Antibody variants against a Rieske domain protein

A loop histidine sat at the heart of this site on the Rieske domain-containing protein from Chloroflexota. Both chains of the starting antibody Fv met there, VH packing against it and VL hydrogen bonding to its backbone.

Target: MPFVKLGKVSDIPEGSGKMYEIEDRWISVFKVNGELKAIDDICSHAEAYLHEGELENYEIECNAHGARFDLRTGKVCSGPAVLPIDTFPVRIQKGSFEVDI

Starting Fv: VH: QITLKESGPTLVKPTQTLTLTCTVSGFELTRSFIHWIRQPPGKALEWLGVILFNGYTRYNAAFMSRLTITKDNSKNQVVLTMNNMDPVDTATYYCARLPYGEHSSFYWGQGTLVTVSS VL: DIQMTQSPSSLSASVGDRVTITCKASQDIRKKLAWYQQKPGKAPKLLIYDADNRATGVPDRFSGSGYGTDFTFTISSLQPEDIATYFCQQNRIYPATFGQGTKLEIK

Computed backbone of the complex, before any changes:
């Protein structure tokens, strides 16, 4: 699937994330250090929504069990999760952003 | 209305492969986890495995050599396959969504009794 | 794997009694413990999640408490319809594991 426009970069405050639904998939887009990082919104350990978790630098902590993931790679930083989450390329076009799912 | 329903054979001979289908309604498999859990008569529940929203799986190590969980999102179906059945595998088999917090959905199917005997 | 040790294995009490069941985890599960009610021939019914939160529609006579490894489930005033087997489940670490159950009977 080619890049899909999801919104304006300004829609996402620094240090926060928002959930977007694309077809039947929920993804979250976080703004960290002025960069947008897109991941699957659902934790790899439980049916929990990562955009509602606590963001610390490039690590997002799941609300359910406290598993942490690196937004840049999708890798688990700390358990109890063991499976990574998917990440998606983001590009910025004239103040808007697009995600390749 | 959210439902999960297990279907498949109720009698299986030793060494045969069990295939059970969990048909779901009222929610999307692309955003949920489906667990398989069994209960031998008069005994505690045993967790078999889970298939995640994205199709990844986790299995109980005690069963993983003969257990496969797959799904078809377009058919709203999750399939349990368990090879080399033995009379000790006689149990009621459930598919379920398990809770993690206040906003999680949690539902169990009604269960299906599978008897393994000659 | 996390072992869940539940006690007592059976319990007989009168209507109106306070009933207490305990569950001990073999390692720290934080508050990731659920309590279920199961009647013969039926699927488990969730009563308590995250140790102390009642599921929707569950009467407030049912409560739970605990954190870490030691957990308690209480029925404040036993009713005739509460005859069932009760069991705990941890869901912090896969595989999810279950207590052996407490069979509750009315005198």
């Amino acid at each position: 699937m080619p890049f899909v426009k999801l919104g304006k970069v300004s829609d996402i405050p620094e240090g926060s994330g928002k959930m977007y639904e694309i077809e039947d998939r929920w993804i979250s887009v976080f703004k960290v250090n002025g960069e947008l990082k897109a991941i699957d919104d659902i934790c790899s350990h439980a049916e929990a929504y990562l955009h509602e978790g606590e963001l610390e630098n490039y690590e997002i902590e799941c609300n359910a069990h406290g598993a942490r993931f690196d937004l840049r790679t999708g890798k688990v930083c700390s358990g109890p999760a063991v499976l990574p989450i998917d990440t998606f390329p983001v590009r910025i076009q004239k103040g808007s952003f697009e995600v390749d799912i | 209305q959210i439902t999960l329903k297990e279907s498949g054979p109720t009698l299986v001979k030793p060494t045969q492969t069990l295939t059970l289908t969990c048909t779901v309604s009222g929610f999307e498999l692309t955003r949920s986890f489906i667990h398989w859990i069994r209960q031998p008569p008069g005994k505690a529940l045993e967790w078999l495995g889970v298939i995640l929203f994205n199709g990844y799986t986790r299995y109980n190590a005690a069963f993983m050599s003969r257990l496969t969980i797959t799904k078809d999102n377009s058919k709203n179906q999750v399939v349990l396959t368990m090879n080399n059945m033995d009379p000790v595998d006689t149990a009621t088999y459930y598919c379920a969504r398990l809770p993690y917090g206040e906003h999680s959905s949690f539902y169990w199917g009604q269960g299906t009794l599978v008897t393994v005997s000659s | 794997d996390i072992q869940m040790t539940q006690s007592p294995s059976s319990l007989s009490a009168s209507v109106g009694d306070r009933v207490t069941i305990t569950c001990k985890a073999s390692q720290d599960i934080r508050k990731k413990l659920a309590w279920y009610q199961q009647k013969p021939g039926k699927a488990p019914k969730l009563l308590i999640y995250d140790a102390d939160n009642r599921a929707t529609g569950v009467p407030d006579r049912f409560s739970g408490s605990g954190y870490g490894t030691d957990f308690t489930f209480t029925i404040s005033s036993l009713q005739p319809e509460d005859i069932a087997t009760y069991f705990c489940q941890q869901n912090r670490i896969y595989p999810a594991t279950f207590g052996q159950g407490t069979k509750l009977e009315i005198k």

All structures here were computed, and every verdict on binding came from prediction rather than measurement. Antibody residues carry a VH or VL label and are numbered sequentially along each chain; unlabelled residues are the target's. Each mutant was built on the best design so far, called the parent.

1. Compared with the parent, the mutant carrying VH S32G, F53Y and Y56K with VL I93Y showed a large loss of predicted affinity. In CDR-H2, VH Phe53 had rested against target Asp40 and Ile42, and VH Tyr56 against Leu83, while the other swapped residues only grazed the target. Adding polarity over these hydrophobic side chains may have been costly, but the mutant gave no reliable pose and no swap could be singled out.

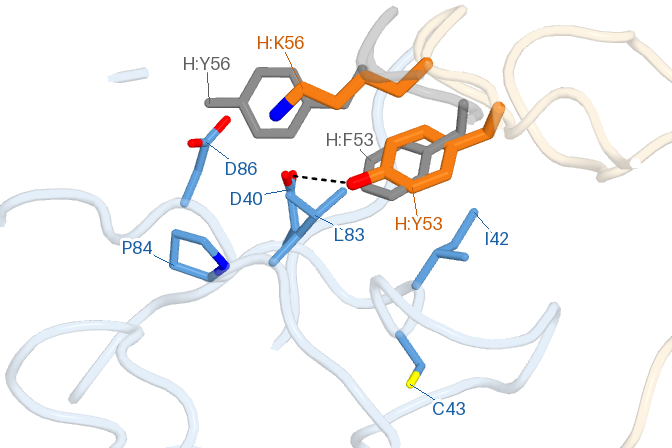
VH F53Y and Y56K near target Asp40, Ile42 and Leu83, with old side chains gray, new ones orange and target residues blue. Dashes in these pictures mark polar contacts in a single prediction; the text follows the consensus of the predictions, so the two can differ.

2. VH F33N was assessed for its effect on binding, and the prediction was strongly unfavorable. VH Phe33, in CDR-H1, had lain across target Ile42 and the loop from Ser44 to Glu47, its backbone hydrogen bonding to Glu47. The mutant could not be placed with confidence, but a small polar amide would presumably cover little of that surface.

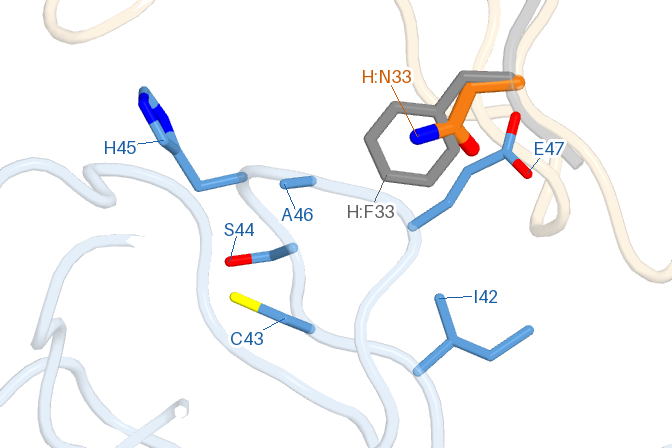
VH F33N laid onto the parent's pose, beside target Ile42 through Glu47.

3. The VH F33V mutant was predicted to be sharply affinity-lowering. It too lacked a dependable pose. Valine kept the position hydrophobic, so greasiness alone seemed insufficient, and the loop around target His45 probably needed the reach and flat face of the ring.

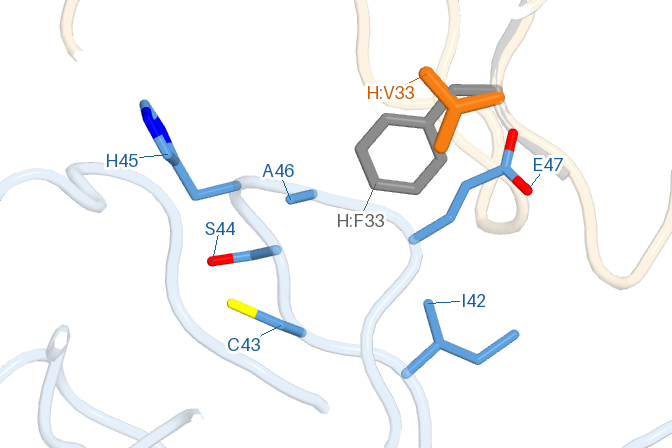
VH F33V superposed on the parent's pose, with target Ile42, His45 and Glu47.

4. Relative to the parent, the pairing of VH S32K with VL N91T lost predicted affinity. VH Ser32 had only brushed target Glu47, and VL Asn91 in CDR-L3 had used its backbone to hydrogen bond to His65. A long lysine or a branched threonine might have disturbed its own loop, but without a trustworthy structure the cause stayed open.

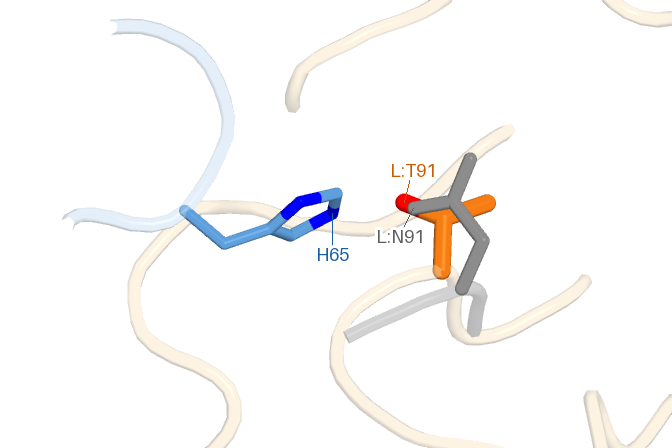
VL N91T set on the parent's pose, next to target His65.

5. For VH Y100L, the computed effect on binding was strongly unfavorable. VH Tyr100 in CDR-H3 had lain along target Ala46, Glu47 and Ala48 and hydrogen bonded to the Glu47 backbone. A leucine side chain has nothing to offer an exposed peptide group, which may explain the loss, although its placement was uncertain.

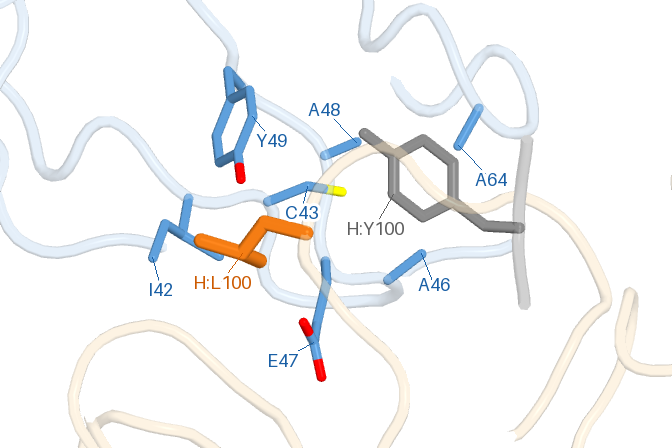
VH Y100L laid onto the parent's pose, near target Ala46, Glu47 and Ala48.

6. The mutant combining VH R31N, S32G and R97L with VL I93N was predicted to lower affinity greatly. VH Arg31 had formed a salt bridge with target Glu21 and leaned on Trp26, while VH Arg97 had paired with Glu47. No convincing pose emerged. Removing positive charges that faced an acidic surface was a likely cause, though the swaps were not separated.

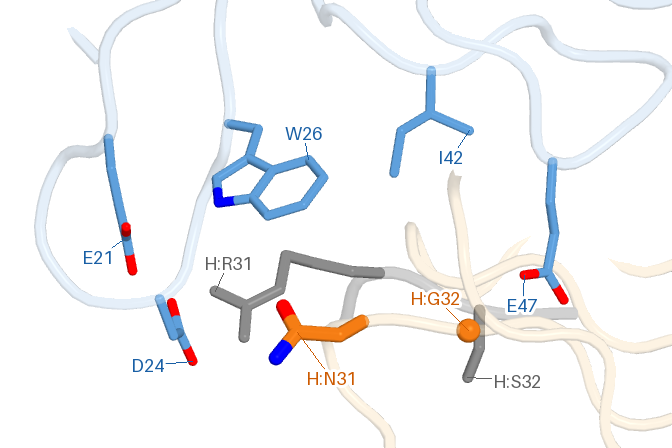
VH R31N and S32G on the parent's pose, with target Glu21, Trp26 and Glu47.

7. Against the parent, the Fv carrying VH E28S and T30Y gained predicted affinity and became the new parent. VH Tyr30 still lay against target Asp24 but gave up the threonine's hydrogen bond to its backbone, and VH position 28 made no lasting contact before or after. These contacts did not explain the gain. Removing a negative charge near an acidic patch may have helped at longer range.

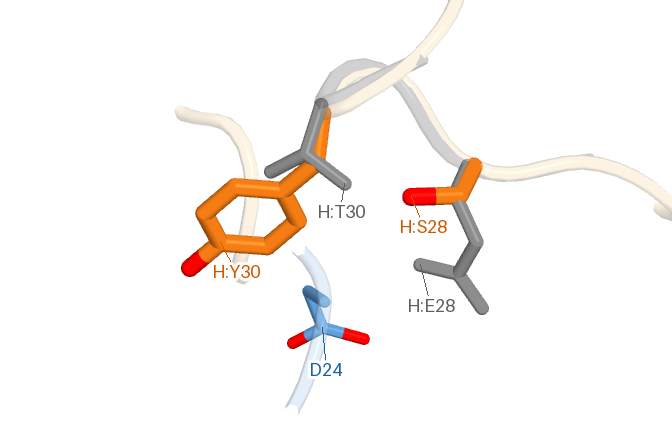
VH T30Y and E28S, shown with target Asp24.

8. VH F33Y, F53P and Y100K were evaluated with VL I93T, and the binding prediction was strongly unfavorable. The VH swaps altered the aromatics that had covered target Asp40, Ile42 and His45 through Ala48, and proline may also have reshaped CDR-H2. With so much changed and no reliable pose, the result said little about tyrosine itself at VH position 33.

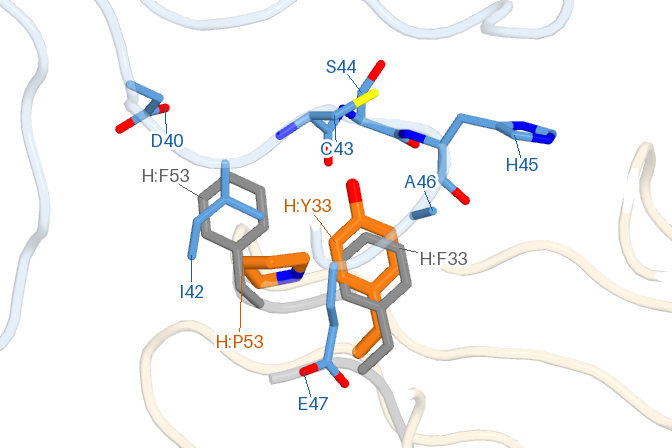
VH F33Y and F53P overlaid on the parent's pose, by target Asp40, Ile42 and His45.

9. The mutant with VH L52I, F53L, Y56M and R97H was computed to be severely affinity-lowering. The original CDR-H2 side chains had fitted against target Ser44, Asp40, Ile42 and Leu83, and VH Arg97 had bridged to Glu47. The CDR-H2 replacements stayed hydrophobic but changed shape, while histidine is shorter than arginine and mostly neutral. Either could have mattered, and the model was too uncertain to decide.

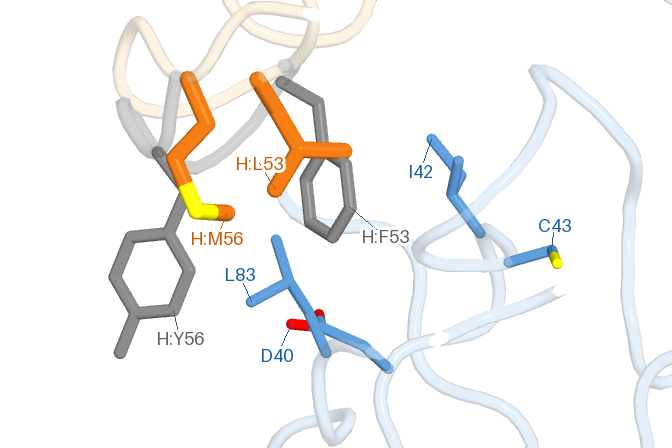
VH F53L and Y56M beside target Asp40, Ile42 and Leu83.

10. Compared with the parent, VL Y94F left predicted affinity about the same and was not kept. This CDR-L3 ring stayed against target His45, while the hydrogen bond to the His45 backbone went with the hydroxyl. That suggested the hydroxyl contributed little, perhaps because such a bond merely replaces one to water.

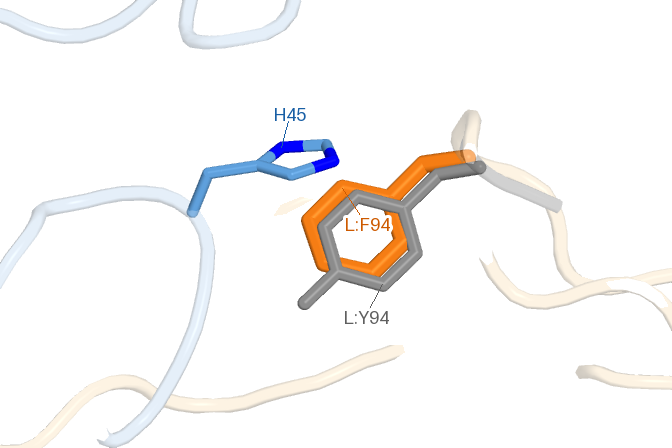
VL Y94F next to target His45.

11. When VH Y30N and R31G were assessed together, the predicted effect on binding was strongly unfavorable. VH Asn30 added hydrogen bonds to the side chain and backbone of target Asp24. Glycine, however, lost the arginine's salt bridge to Glu21 and its packing against Trp26, and scarcely reached Ile42. Those losses, perhaps with a looser loop, probably outweighed the new bonds.

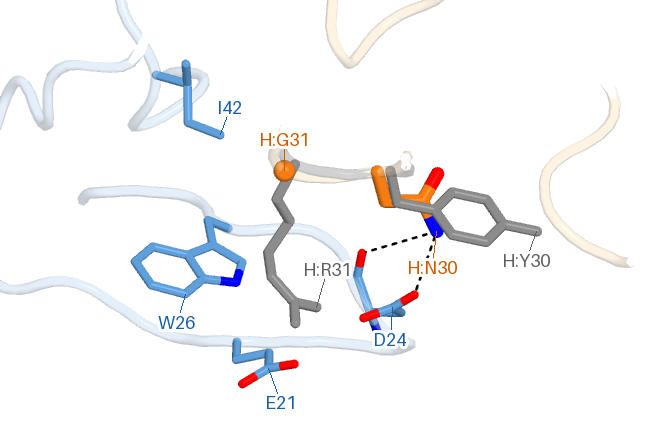
VH R31G and Y30N with target Glu21, Asp24, Trp26 and Ile42.

12. VH Y100H was predicted to be affinity-preserving, and the parent stayed unchanged. Histidine gave up the packing against target Ala46 and Ala48 but still touched Glu47 and hydrogen bonded to its backbone. Set beside the leucine mutant, this suggested that a polar partner for that backbone mattered more than hydrophobic coverage.

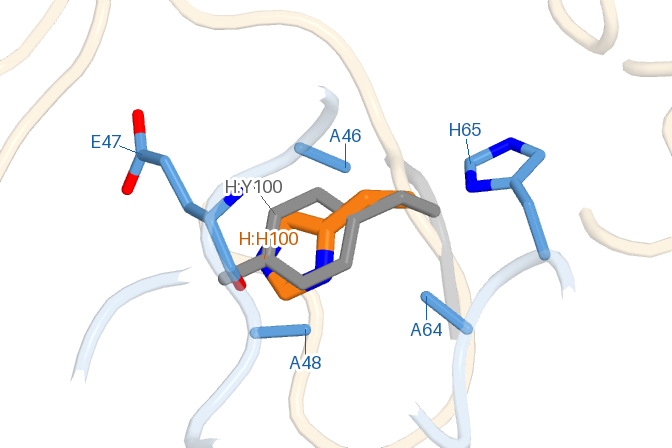
VH Y100H near target Ala46, Glu47 and Ala48.

13. Relative to the parent, the VL R92L mutant showed a large gain in predicted affinity and was carried forward. The hydrogen bond from its backbone to target His45 survived, while the arginine's packing against His65 disappeared. Elsewhere, VH Tyr100 gained a backbone-to-backbone bond with Glu47 and lost its packing against Ala46. These shifts hardly accounted for so large a gain. Possibly the arginine had paid to bury its charge without an acidic partner.

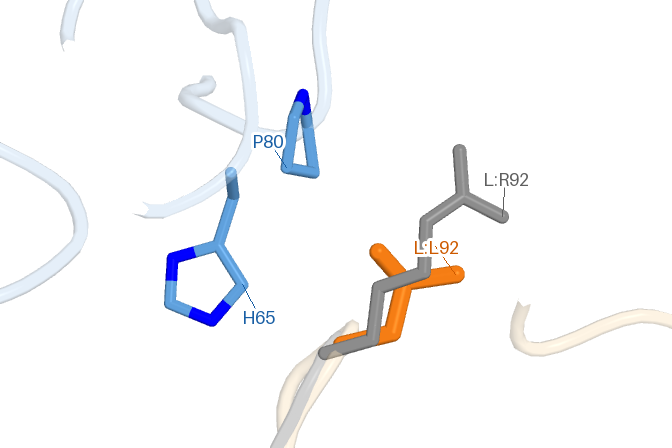
VL R92L with target His65 and Pro80.

14. VH Y30T with VL K32Y drew a neutral binding prediction, so the parent was retained. VH Thr30 hydrogen bonded to the side chain and backbone of target Asp24, while VH Arg31 lost its own bond to that backbone. In CDR-L1, VL Tyr32 reproduced the lysine's bond to the Ala64 backbone and its contact with His65, and added packing against Ala64. The swaps may each have been harmless, or may have offset one another.

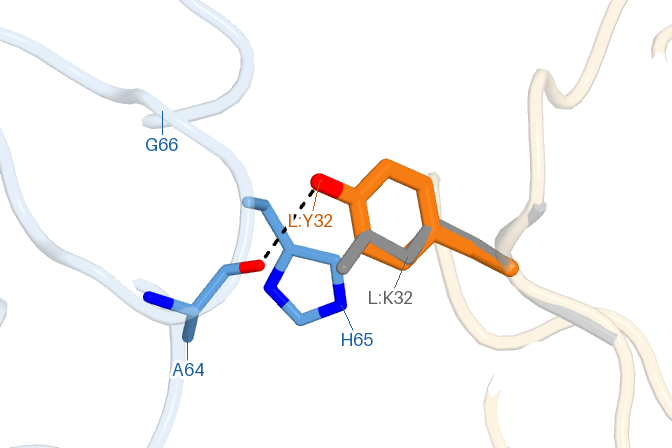
VL K32Y beside target Ala64, His65 and Gly66.

15. The mutant with VH Y30T, R31K and R58L plus VL K32Y was predicted to be affinity-enhancing and became the parent. VH Lys31 formed salt bridges to both target Glu21 and Asp24, where arginine had bridged only to Glu21, and stayed against Trp26. VH Leu58 took over the contact with Val82 and Leu83, a natural match for that hydrophobic patch. Nearby VH residues added packing against Ser44, Leu83 and Pro84, although VH Tyr100 and VL Asn91 lost backbone hydrogen bonds. Since the other two swaps had been neutral together, the gain probably came from VH R31K, R58L or both.

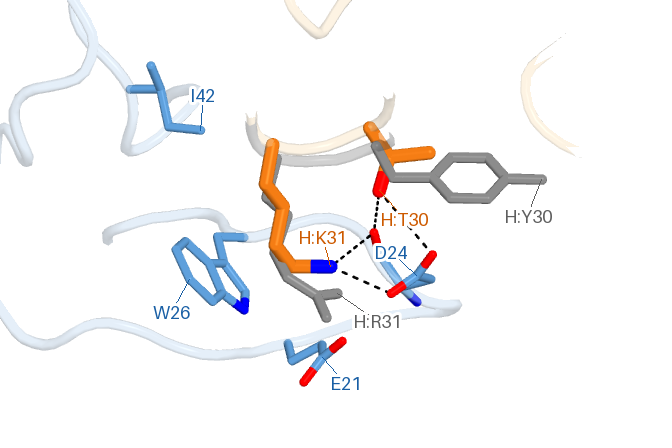
VH R31K and Y30T among target Glu21, Asp24 and Trp26.

16. In comparison with the parent, the Fv carrying VH L58S and VL L92R lost predicted affinity. VH Ser58 hardly reached target Val82 and Leu83. VL Arg92 kept its backbone bond to His45 and its contact with Pro80 but no longer lay against His65, and VL Arg30 lost a hydrogen bond to the His65 backbone. The result agreed with the earlier preference for leucine at VL position 92, so the serine's share remained unclear.

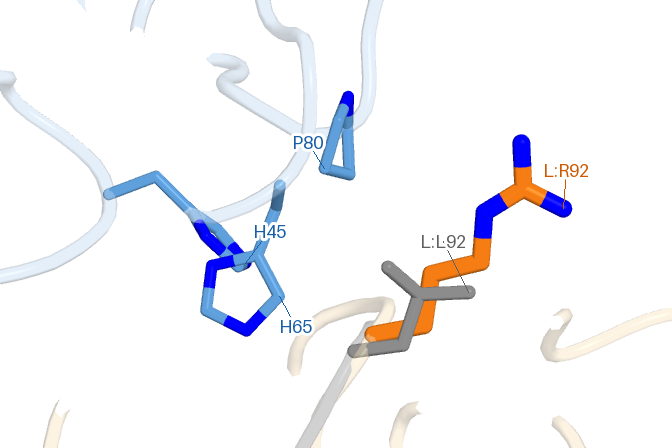
VL L92R with target His45, His65 and Pro80.

17. VH K31N and VL L92W were evaluated as a pair, and the computed call on binding was unfavorable. VH Asn31 touched target Trp26 and Ile42 but lost the salt bridges to Glu21 and Asp24 and the bond to the Asp24 backbone. VL Trp92 kept the leucine's contacts, while hydrogen bonding to His65 passed from VL Arg30 to VL Asn91. The missing charge was the likelier cause, though the tryptophan's bulk could not be excluded.

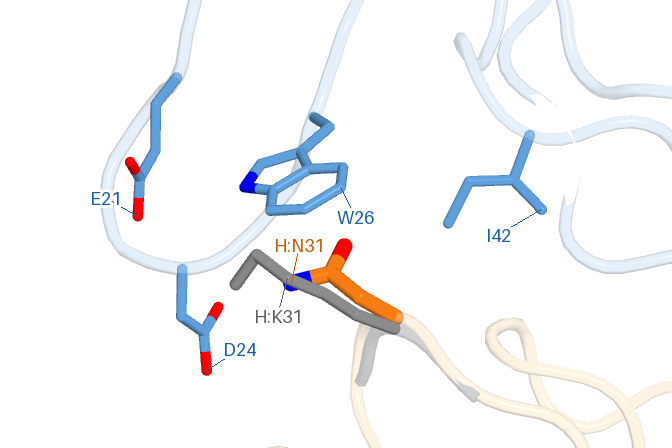
VH K31N near target Glu21, Asp24, Trp26 and Ile42.

18. The mutant with VH Y100T and VL Y32F was modelled as affinity-preserving and did not replace the parent. In this parent VH Tyr100 lay only against target His65, whereas threonine settled against Ala46 and Glu47 and hydrogen bonded to the Glu47 backbone. VL Phe32 lost the bond to the Ala64 backbone but packed against Ala64 and His65, and VH His103 picked up target Tyr49. A ring thus seemed dispensable at VH position 100, at least in this combination.

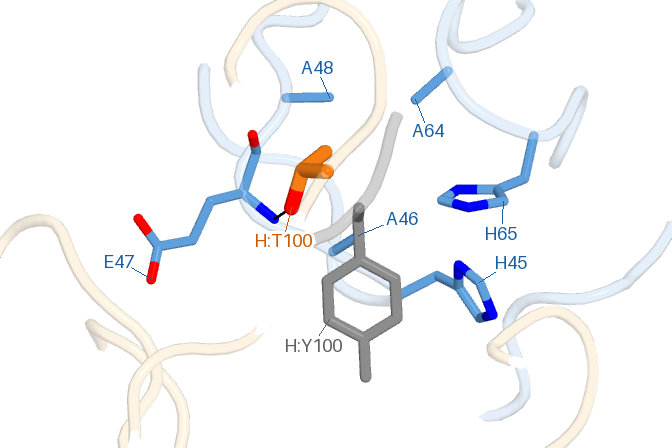
VH Y100T with target Ala46, Glu47 and His65.

The best design overall was mutant 15, which was predicted to bind far better than the starting Fv. It differed from the start by VH E28S, R31K and R58L and VL K32Y and R92L, with VH position 30 back at threonine.

Final Fv: VH: QITLKESGPTLVKPTQTLTLTCTVSGFSLTKSFIHWIRQPPGKALEWLGVILFNGYTLYNAAFMSRLTITKDNSKNQVVLTMNNMDPVDTATYYCARLPYGEHSSFYWGQGTLVTVSS VL: DIQMTQSPSSLSASVGDRVTITCKASQDIRKYLAWYQQKPGKAPKLLIYDADNRATGVPDRFSGSGYGTDFTFTISSLQPEDIATYFCQQNLIYPATFGQGTKLEIK

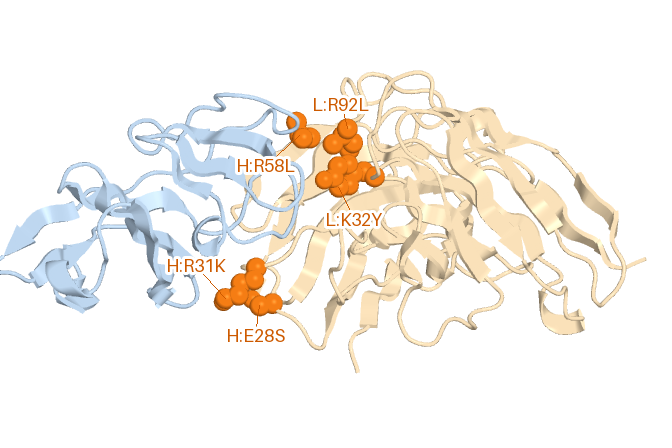
The whole final complex, with the target pale blue, the Fv pale orange and the side chains that differ from the start as orange spheres.

At the center of this site, the predictions favored phenylalanine at VH position 33, spread across the target's His45 loop, and strongly disfavored asparagine or valine there. Around it they favored positive charge where the target offered a carboxylate: lysine or arginine at VH position 31 by Glu21 and Asp24, and VH Arg97 by Glu47. The best design also lacked the acid at VH position 28 and laid VH Leu52, Phe53, Tyr56 and Leu58 over the surface from Ile42 and Ser44 to Val82 and Leu83. The evidence for these surrounding positions came only from combined swaps.

Near target His65 and Pro80, the predictions clearly favored leucine over arginine at VL position 92. They accepted aromatic rings at VL positions 32 and 94, apparently with or without the hydroxyl. At VH position 100 they tolerated uncharged hydrogen-bonding side chains, namely tyrosine, histidine and threonine, but penalized leucine. The changes to avoid, on these predictions, were shrinking the central ring, stripping the charges that faced the target's acids, and putting charged or small polar side chains against its hydrophobic patches.